# Fitting a nanobody to an archaeal PC4-domain protein

A protein surface that mixes charged and nonpolar side chains poses a chemical dilemma. Covering nonpolar groups is favorable, but stripping water from a nearby charge is costly unless the binder supplies a polar partner. Here a nanobody (VHH) faced such a surface on an archaeal transcriptional coactivator p15 (PC4) C-terminal domain-containing protein.

Target sequence: MANRPIKKFKSGSLEAAIWFNERENNGEIVGFKTVSLKKSWKDKEKDVWRNETLNIRKQDIAKLLVILNKVQEELLLNKEDNENE

Starting nanobody: QVQLQESGGGLVQAGGSLRLSCAASGRTDGIEFMGWFRQAPGKEREFVATIIWSEGDTYYTDSVKGRFTISRDNAKNTVYLQMNSLKPDDTAVYYCAAIVEDEDNEDEWIYRYYWGQGTQVTVSS

This is the structural model for those sequences.
Amino acid sequence: MANRPIKKFKSGSLEAAIWFNERENNGEIVGFKTVSLKKSWKDKEKDVWRNETLNIRKQDIAKLLVILNKVQEELLLNKEDNENE
Amino acid sequence: QVQLQESGGGLVQAGGSLRLSCAASGRTDGIEFMGWFRQAPGKEREFVATIIWSEGDTYYTDSVKGRFTISRDNAKNTVYLQMNSLKPDDTAVYYCAAIVEDEDNEDEWIYRYYWGQGTQVTVSS
């Protein structure tokens, strides 16, 4: 199996990819998947593309979903939680 | 816990064709990928082709693109490799692989490889 993305999901400048990789441990080949989340933009002054990439592990997907949802609630929906403070 | 039985290897002249088959048995319900690897004498085993079992998407090493086609029959748990326009450089033992998720690891998405016994493909000039 090659080190290539096996599935991609894109929304605007954001792209998540699932990769399949192999490693060898004492003559035994073991496969594993990794997940990347990439944000891309074009630097117009230099006419090049730039990006930032976060590598996400199995246990971190659920945690990331929870914390991003809490951020969204705090910043975009917090007014409905307000008790006249 | 997956057993693989390969067939279809043999001797063929350059430019000819062969079709390999690999039937999986045993605990086949967790197969994520099936595919083919090959090993020439004195060389490391190299990837040839794979198919995602549920979706049917295929991947090939560059040296076989356009000449080899991997396909599957999910009802028979069988993968095929159609090899056309064979070259002497394709001479190798061809191994079937089944790649199965190991669900016991909480930190990583781990996959175990199960291998067939290999079938010899010899391409004469």

All structures and changes in binding described here were computed, and none was measured. Residues are numbered sequentially along each chain, without an antibody scheme. Every edit was made in the nanobody, and each trial was built on and compared with the working design, the best one so far.

## 1. E32->V + N105->H + Y113->W

In CDR1, E32 formed a salt bridge with target K33. In CDR3, N105 made a backbone hydrogen bond to target K58, while Y113 lay against target F20, E22 and I29 and hydrogen-bonded to E22. The variant ranked far worse and had no reliable pose. Valine could not keep the salt bridge, but any of the edits may have contributed.

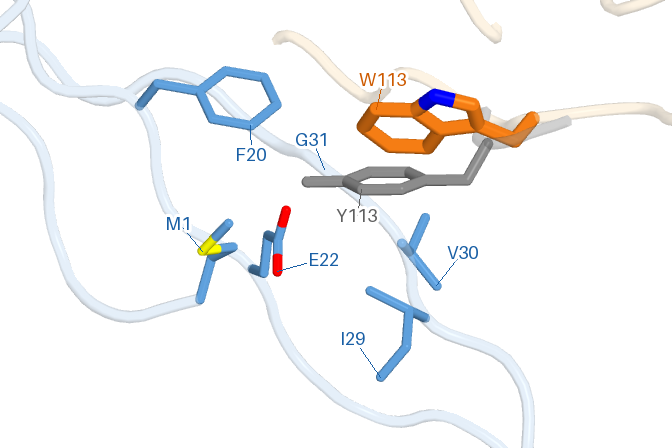
Y113->W near target F20, E22 and I29, with the old side chain gray, the new one orange and target residues blue. Here and below, any dashes link polar atoms that lie close in one sampled model; only those that persist from model to model count as bonds in the text.

## 2. I110->V + Y111->I

In CDR3, I110 only grazed the target. Y111 rested on target F20, G31, F32 and K33, hydrogen-bonding to K33 and pairing backbones with G31. Predicted affinity was much lower, and no convincing complex emerged. A branched isoleucine probably could not cover the same surface as a flat ring, although its effect was not isolated.

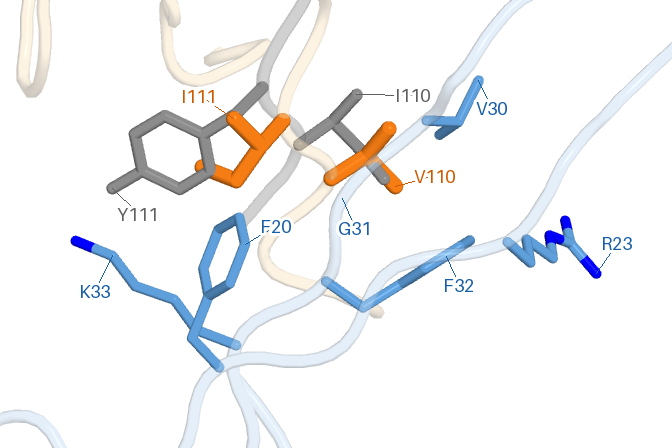
I110->V and Y111->I beside target F20, R23 and V30 through K33.

## 3. T50->N + E55->M + W109->Y

In CDR2, T50 touched target M1 and E55 formed a salt bridge with target K7. W109 in CDR3 paired backbones with target K33 and lay against K33, K58 and I61. The predicted effect was strongly negative, leaving the pose uncertain. The lost charge and the smaller ring were both plausible causes.

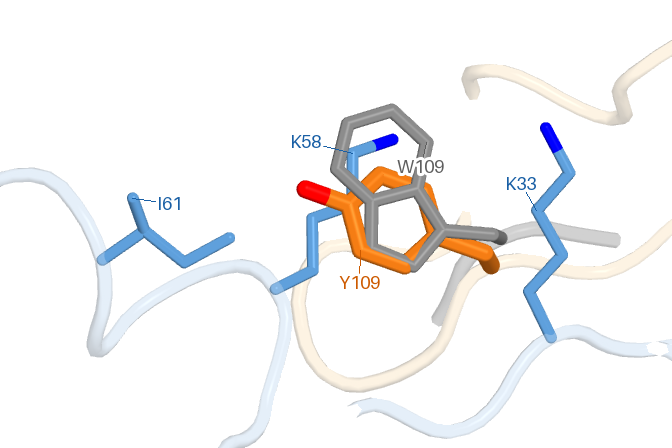
W109->Y among target K33, K58 and I61.

## 4. Y111->E + Y113->W

Both tyrosines leaned on target F20, with Y111 also covering target G31 through K33. This pair underperformed badly in silico and could not be placed with confidence. Burying a carboxylate against a phenyl ring would be costly, though the bulkier tryptophan may also have mattered.

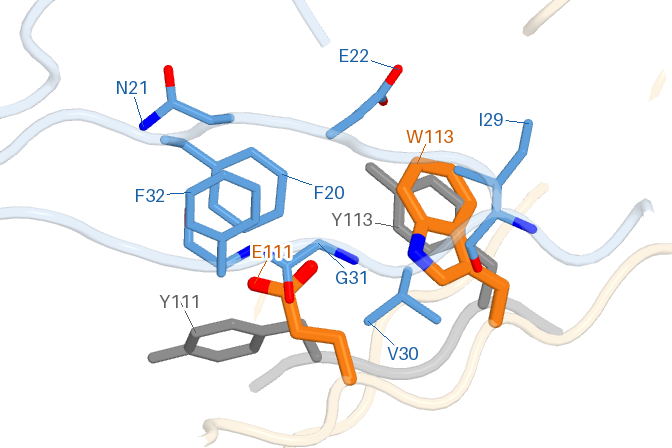
Y111->E and Y113->W laid onto the earlier pose, near target F20, E22, I29 and G31.

## 5. E101->Y + Y111->F

E101 in CDR3 had no lasting target contact, whereas Y111 combined ring packing with a hydrogen bond to target K33. The variant ranked better and became the working design.

The new Y101 hydrogen-bonded to target K58. F111 gave up the bond to target K33 but preserved the packing and the backbone pairing with target G31. The hydroxyl at 111 therefore seemed dispensable, although the gain could have come from either edit.

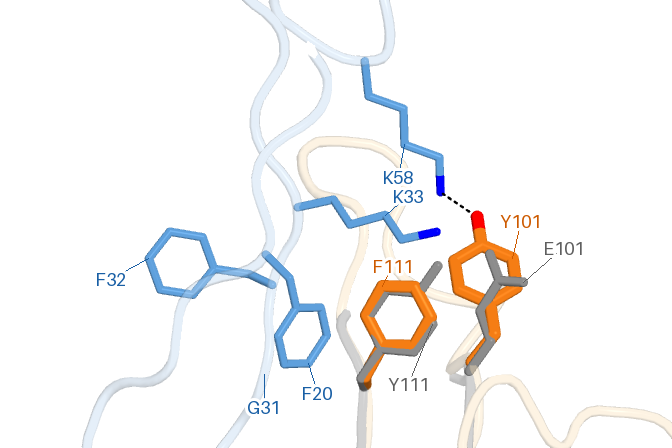
Y111->F and E101->Y with target F20, G31, F32, K33 and K58.

## 6. Y59->R + F111->W

Y59 in CDR2 rested against target R4, and F111 occupied the patch around target F20 and G31. Predicted affinity fell sharply, and no dependable pose was found. Arginine may have been repelled by target R4, and tryptophan may have been too large to allow the backbone pairing.

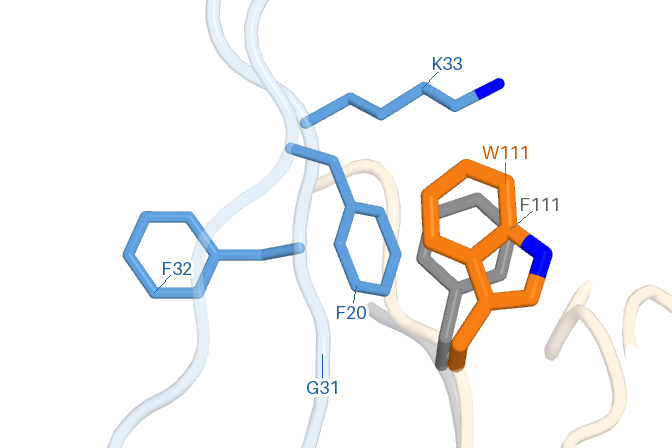
F111->W against target F20, G31, F32 and K33.

## 7. F33->Y + Y59->F

F33 in CDR1 contacted target M1 and F20, and Y59 contacted target R4. The ranking was essentially unchanged, so neither edit was kept. Both new rings only brushed the target, and binder F111 lost its packing against target F32. The contacts did not explain why this looser fit cost so little.

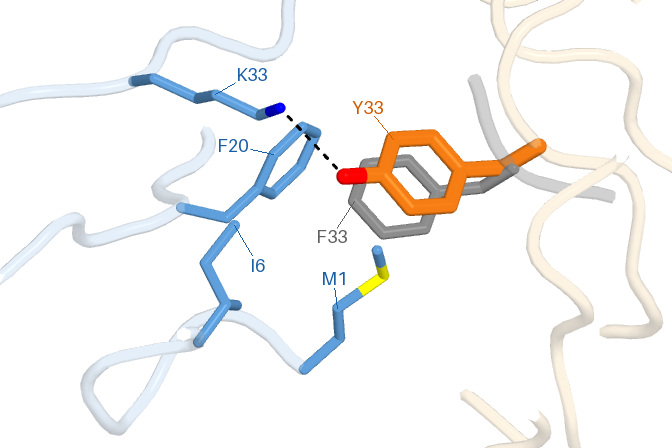
F33->Y near target M1, I6, F20 and K33.

## 8. Y59->L + D107->G + Y113->R

Y59 lay on target R4, D107 in CDR3 skimmed target K58 and Q59, and Y113 covered target F20, E22 and I29. The combination ranked far worse, with no trustworthy pose. Arginine could in principle pair with target E22, but was probably a poor substitute for a ring. Glycine may also have loosened the loop.

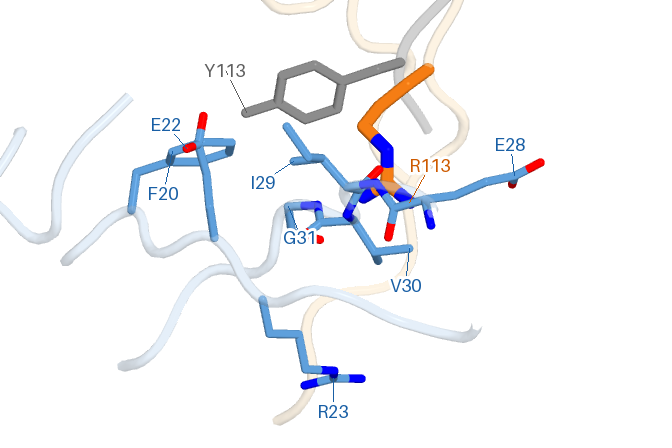
Y113->R laid onto the earlier pose, near target F20, E22, R23 and I29.

## 9. F111->Y + Y113->W

F111 covered target F20 and G31 through K33, while Y113 touched target F20 and I29 and hydrogen-bonded to E22. The predicted effect was negative.

Y111 regained its bond to target K33 but no longer packed against F32. W113 kept target F20 and E22 as neighbors, traded I29 for V30 and G31, and lost the E22 hydrogen bond. Binder F33 and I110 also lost packing, against target F20 and V30 respectively, suggesting that the larger side chains disturbed the surrounding fit.

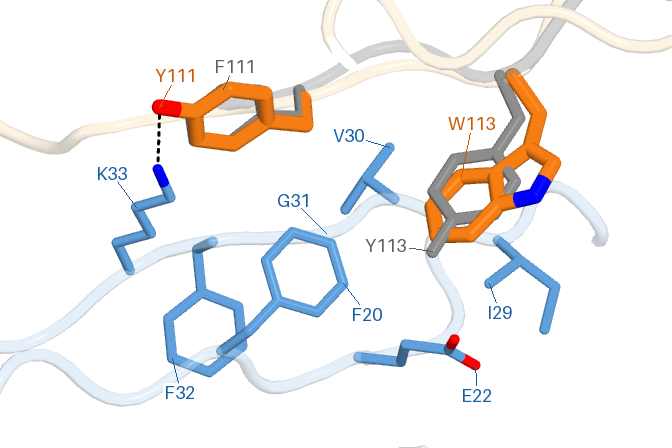
F111->Y and Y113->W beside target F20, E22 and I29 through K33.

## 10. F33->T + I110->F + Y113->F

F33 touched target M1 and F20, I110 now rested on target V30, and Y113 hydrogen-bonded to target E22. In silico, the variant underperformed severely, and its pose was unresolved. Losing the ring at 33, adding bulk at 110 and removing the hydroxyl at 113 could each have hurt.

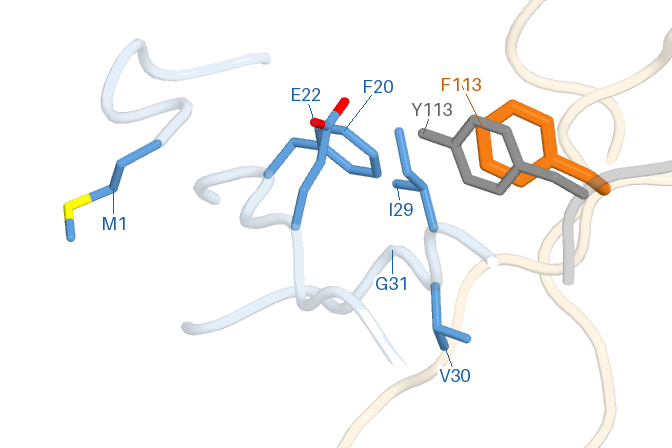
Y113->F near target F20, E22 and I29.

## 11. F33->Y + I52->D + E55->D

F33 lay against target M1 and F20. In CDR2, I52 had no stable target contact, and E55 paired with target K7. Predicted affinity was higher, and all three edits entered the working design.

Y33 kept its packing partners and added target K33, to which it also hydrogen-bonded. D52 just reached target K7, D55 maintained the salt bridge, and the unedited binder D57 formed another. An acidic cluster plausibly suited this lysine. Because F33->Y had brought no net gain in trial 7, any benefit from it may have depended on the accompanying edits.

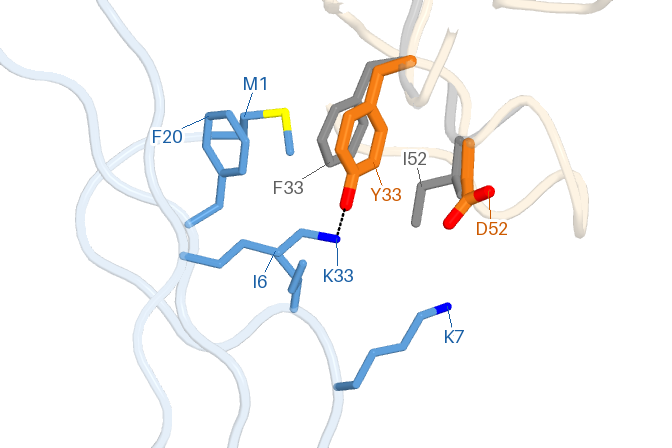
F33->Y and I52->D with target M1, I6, K7, F20 and K33.

## 12. T50->I + D107->L

T50 contacted target M1, while D107 sat at the fringe of target K58 and Q59. The variant outperformed the working design in silico and replaced it.

I50 reached both target M1 and P5, whereas L107 remained peripheral. Binder Y33 shifted from target M1 to P5, binder F47 and E32 gained packing against target A2 and K33 respectively, and binder Y59 left target I6. A more hydrophobic residue at 50 likely suited the target's N-terminal segment, though a contribution from L107 could not be excluded.

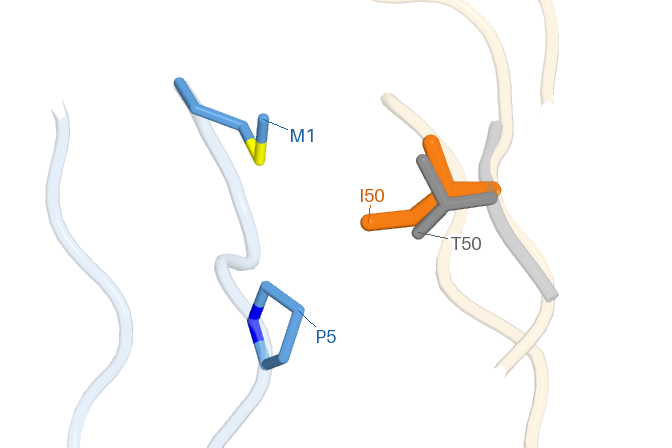
T50->I beside target M1 and P5.

## 13. W109->V + F111->Q + R112->S

W109 now spanned target K33, V35, R57, K58 and I61. F111 covered the patch at target F20, and R112 grazed target V30. The predicted effect was heavily negative, with no credible pose. Removing both rings probably stripped away much of the packing that supported CDR3.

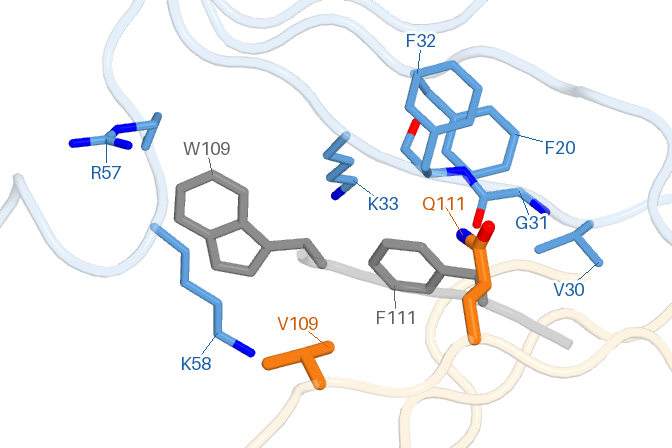
W109->V and F111->Q laid onto the earlier pose, near target F20, K33, R57 and K58.

## 14. Y101->D + I110->S

Y101 hydrogen-bonded to target K58, and I110 lay on target V30. This variant ranked far worse. D101 found no steady partner despite its negative charge, S110 merely brushed target G31 and F32, and contacts near the target's N-terminus were rearranged. Aspartate was probably too short to reach the lysine, and serine too small and polar to cover the valine.

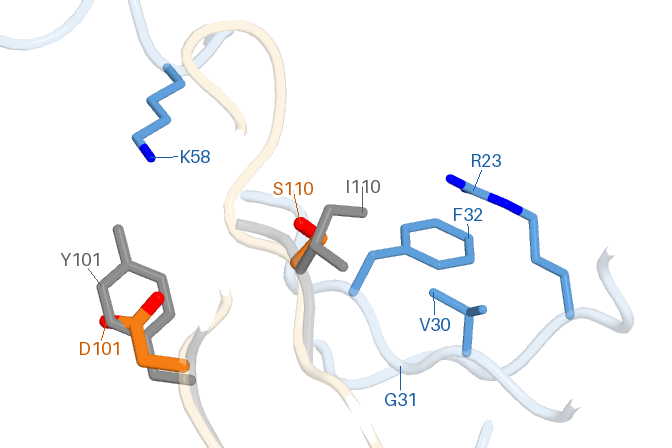
I110->S and Y101->D with target R23, V30, G31, F32 and K58.

## 15. Y101->W + E106->D

Both CDR3 residues faced target K58, Y101 through a hydrogen bond and E106 only marginally. Predicted affinity was lower. Both replacements made only glancing contact with that lysine, and binder F47 lost its packing against target A2. The tyrosine's hydroxyl thus seemed more useful than aromatic bulk, though E106->D was not tested separately.

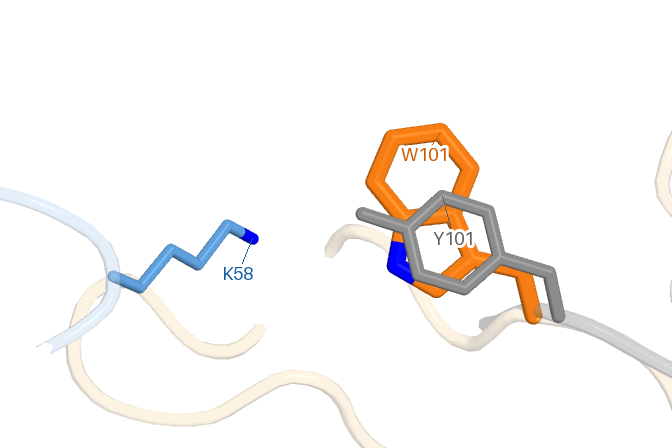
Y101->W next to target K58.

## 16. D57->Y + E108->D

D57 in CDR2 formed a salt bridge with target K7. E108 in CDR3 formed one with target R23 and made a backbone hydrogen bond to K58. The pair underperformed in silico.

Y57 had no persistent contact, and the shorter D108 switched to target R57. Binder L107 gained backbone bonds with target K58 and Q59, but these apparently did not repay the loss of the original salt bridges and of packing at target A2, P5 and K33.

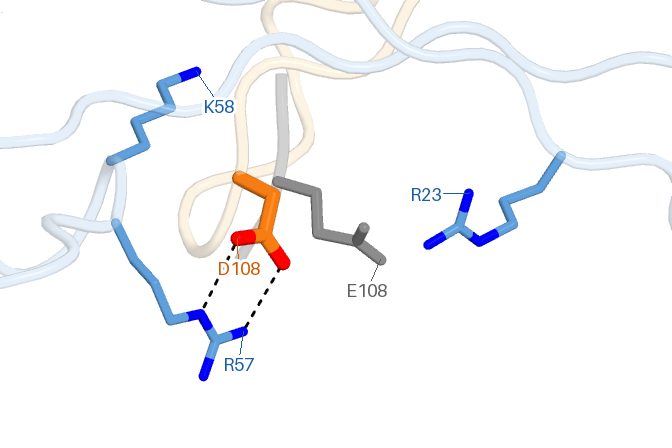
E108->D among target R23, R57 and K58.

## 17. D52->F + I110->V

In the working design, D52 had by now formed a salt bridge with target K7, and I110 rested against target V30. Predicted affinity dropped steeply, and no pose was reliable. Phenylalanine probably disrupted the acidic cluster. However, I110->V had also accompanied the large loss in trial 2, so even that small truncation could not be assumed harmless.

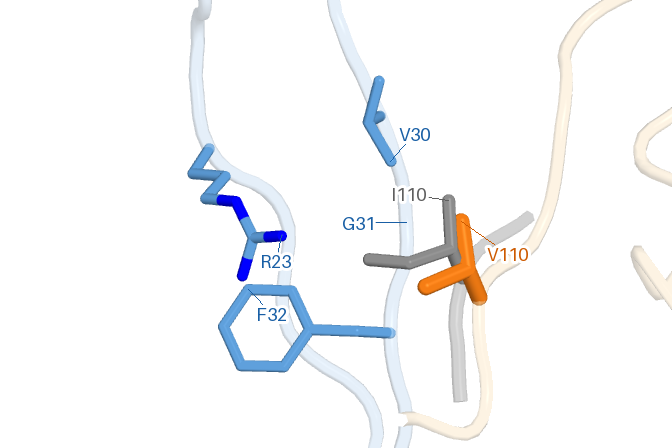
I110->V near target R23, V30, G31 and F32.

## 18. Y33->F + I50->T + F111->Y

These edits restored starting residues. Y33 had touched target P5, F20 and K33, I50 target M1 and P5, and F111 target F20 and G31 through K33. The reversion ranked worse.

F33 lacked the hydrogen bond to target K33, and neither F33 nor T50 packed against target P5. Y111 bonded to target K33 but lost its packing against F32. This supported the earlier edits as a group without singling one out.

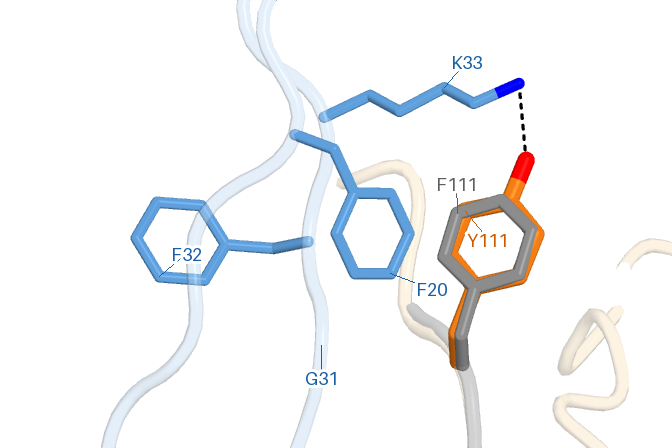
F111->Y against target F20, G31, F32 and K33.

## 19. L107->S + W109->D

L107 lightly touched target K58 and Q59, whereas W109 paired backbones with target K33 and filled the space among K33, V35, R57, K58 and I61. The predicted effect was strongly negative.

The pose shifted, and S107 had no steady contact. D109 formed a salt bridge with target K58, as did binder R112 with target E28. These ion pairs apparently could not replace the tryptophan's broad packing and backbone bond, a reminder that lysine and arginine offer hydrocarbon stems as well as charges.

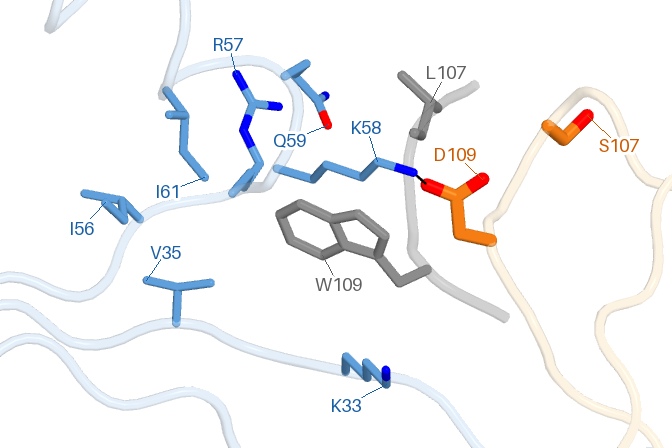
W109->D and L107->S near target K33, V35, R57, K58, Q59 and I61.

## What this target wants from a binder

The best design came from trial 12 and ranked far better than the start. It carried F33->Y + T50->I + I52->D + E55->D + E101->Y + D107->L + Y111->F.

Final nanobody: QVQLQESGGGLVQAGGSLRLSCAASGRTDGIEYMGWFRQAPGKEREFVAIIDWSDGDTYYTDSVKGRFTISRDNAKNTVYLQMNSLKPDDTAVYYCAAIVYDEDNELEWIFRYYWGQGTQVTVSS

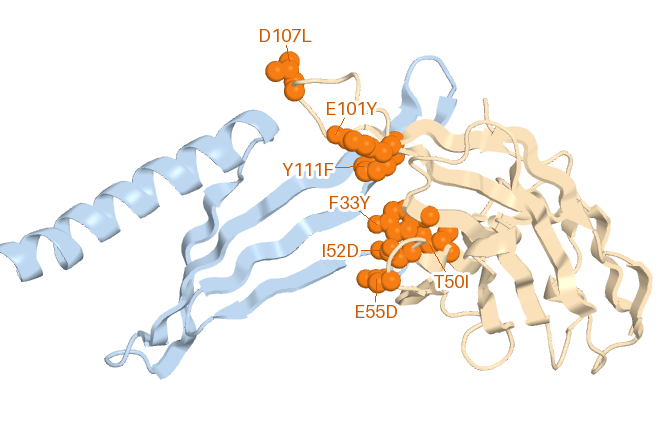
The final complex, with the target pale blue, the binder pale orange and side chains that differ from the start as orange spheres.

The predictions favored a CDR3 that paired its backbone with target G31 and K33 and covered the adjacent surface with well-fitted rings: tryptophan at binder position 109, phenylalanine at 111 (tyrosine also held the pose) and tyrosine at 113. Binder I110 covered target V30, while binder I50, with framework F37 and F47, provided a nonpolar surface for target M1.

Around this core, they favored polar groups long enough to reach the target's charges. Binder D52, D55 and D57 surrounded target K7, binder E32 and Y33 engaged target K33, binder Y101 reached target K58, and binder E108 paired with target R23.

The predictions disfavored variants that replaced the core rings with small or charged residues, enlarged 111 or 113 to tryptophan, altered I110, or removed acids facing target K7. Since every trial combined edits, these preferences for individual positions remain inferences.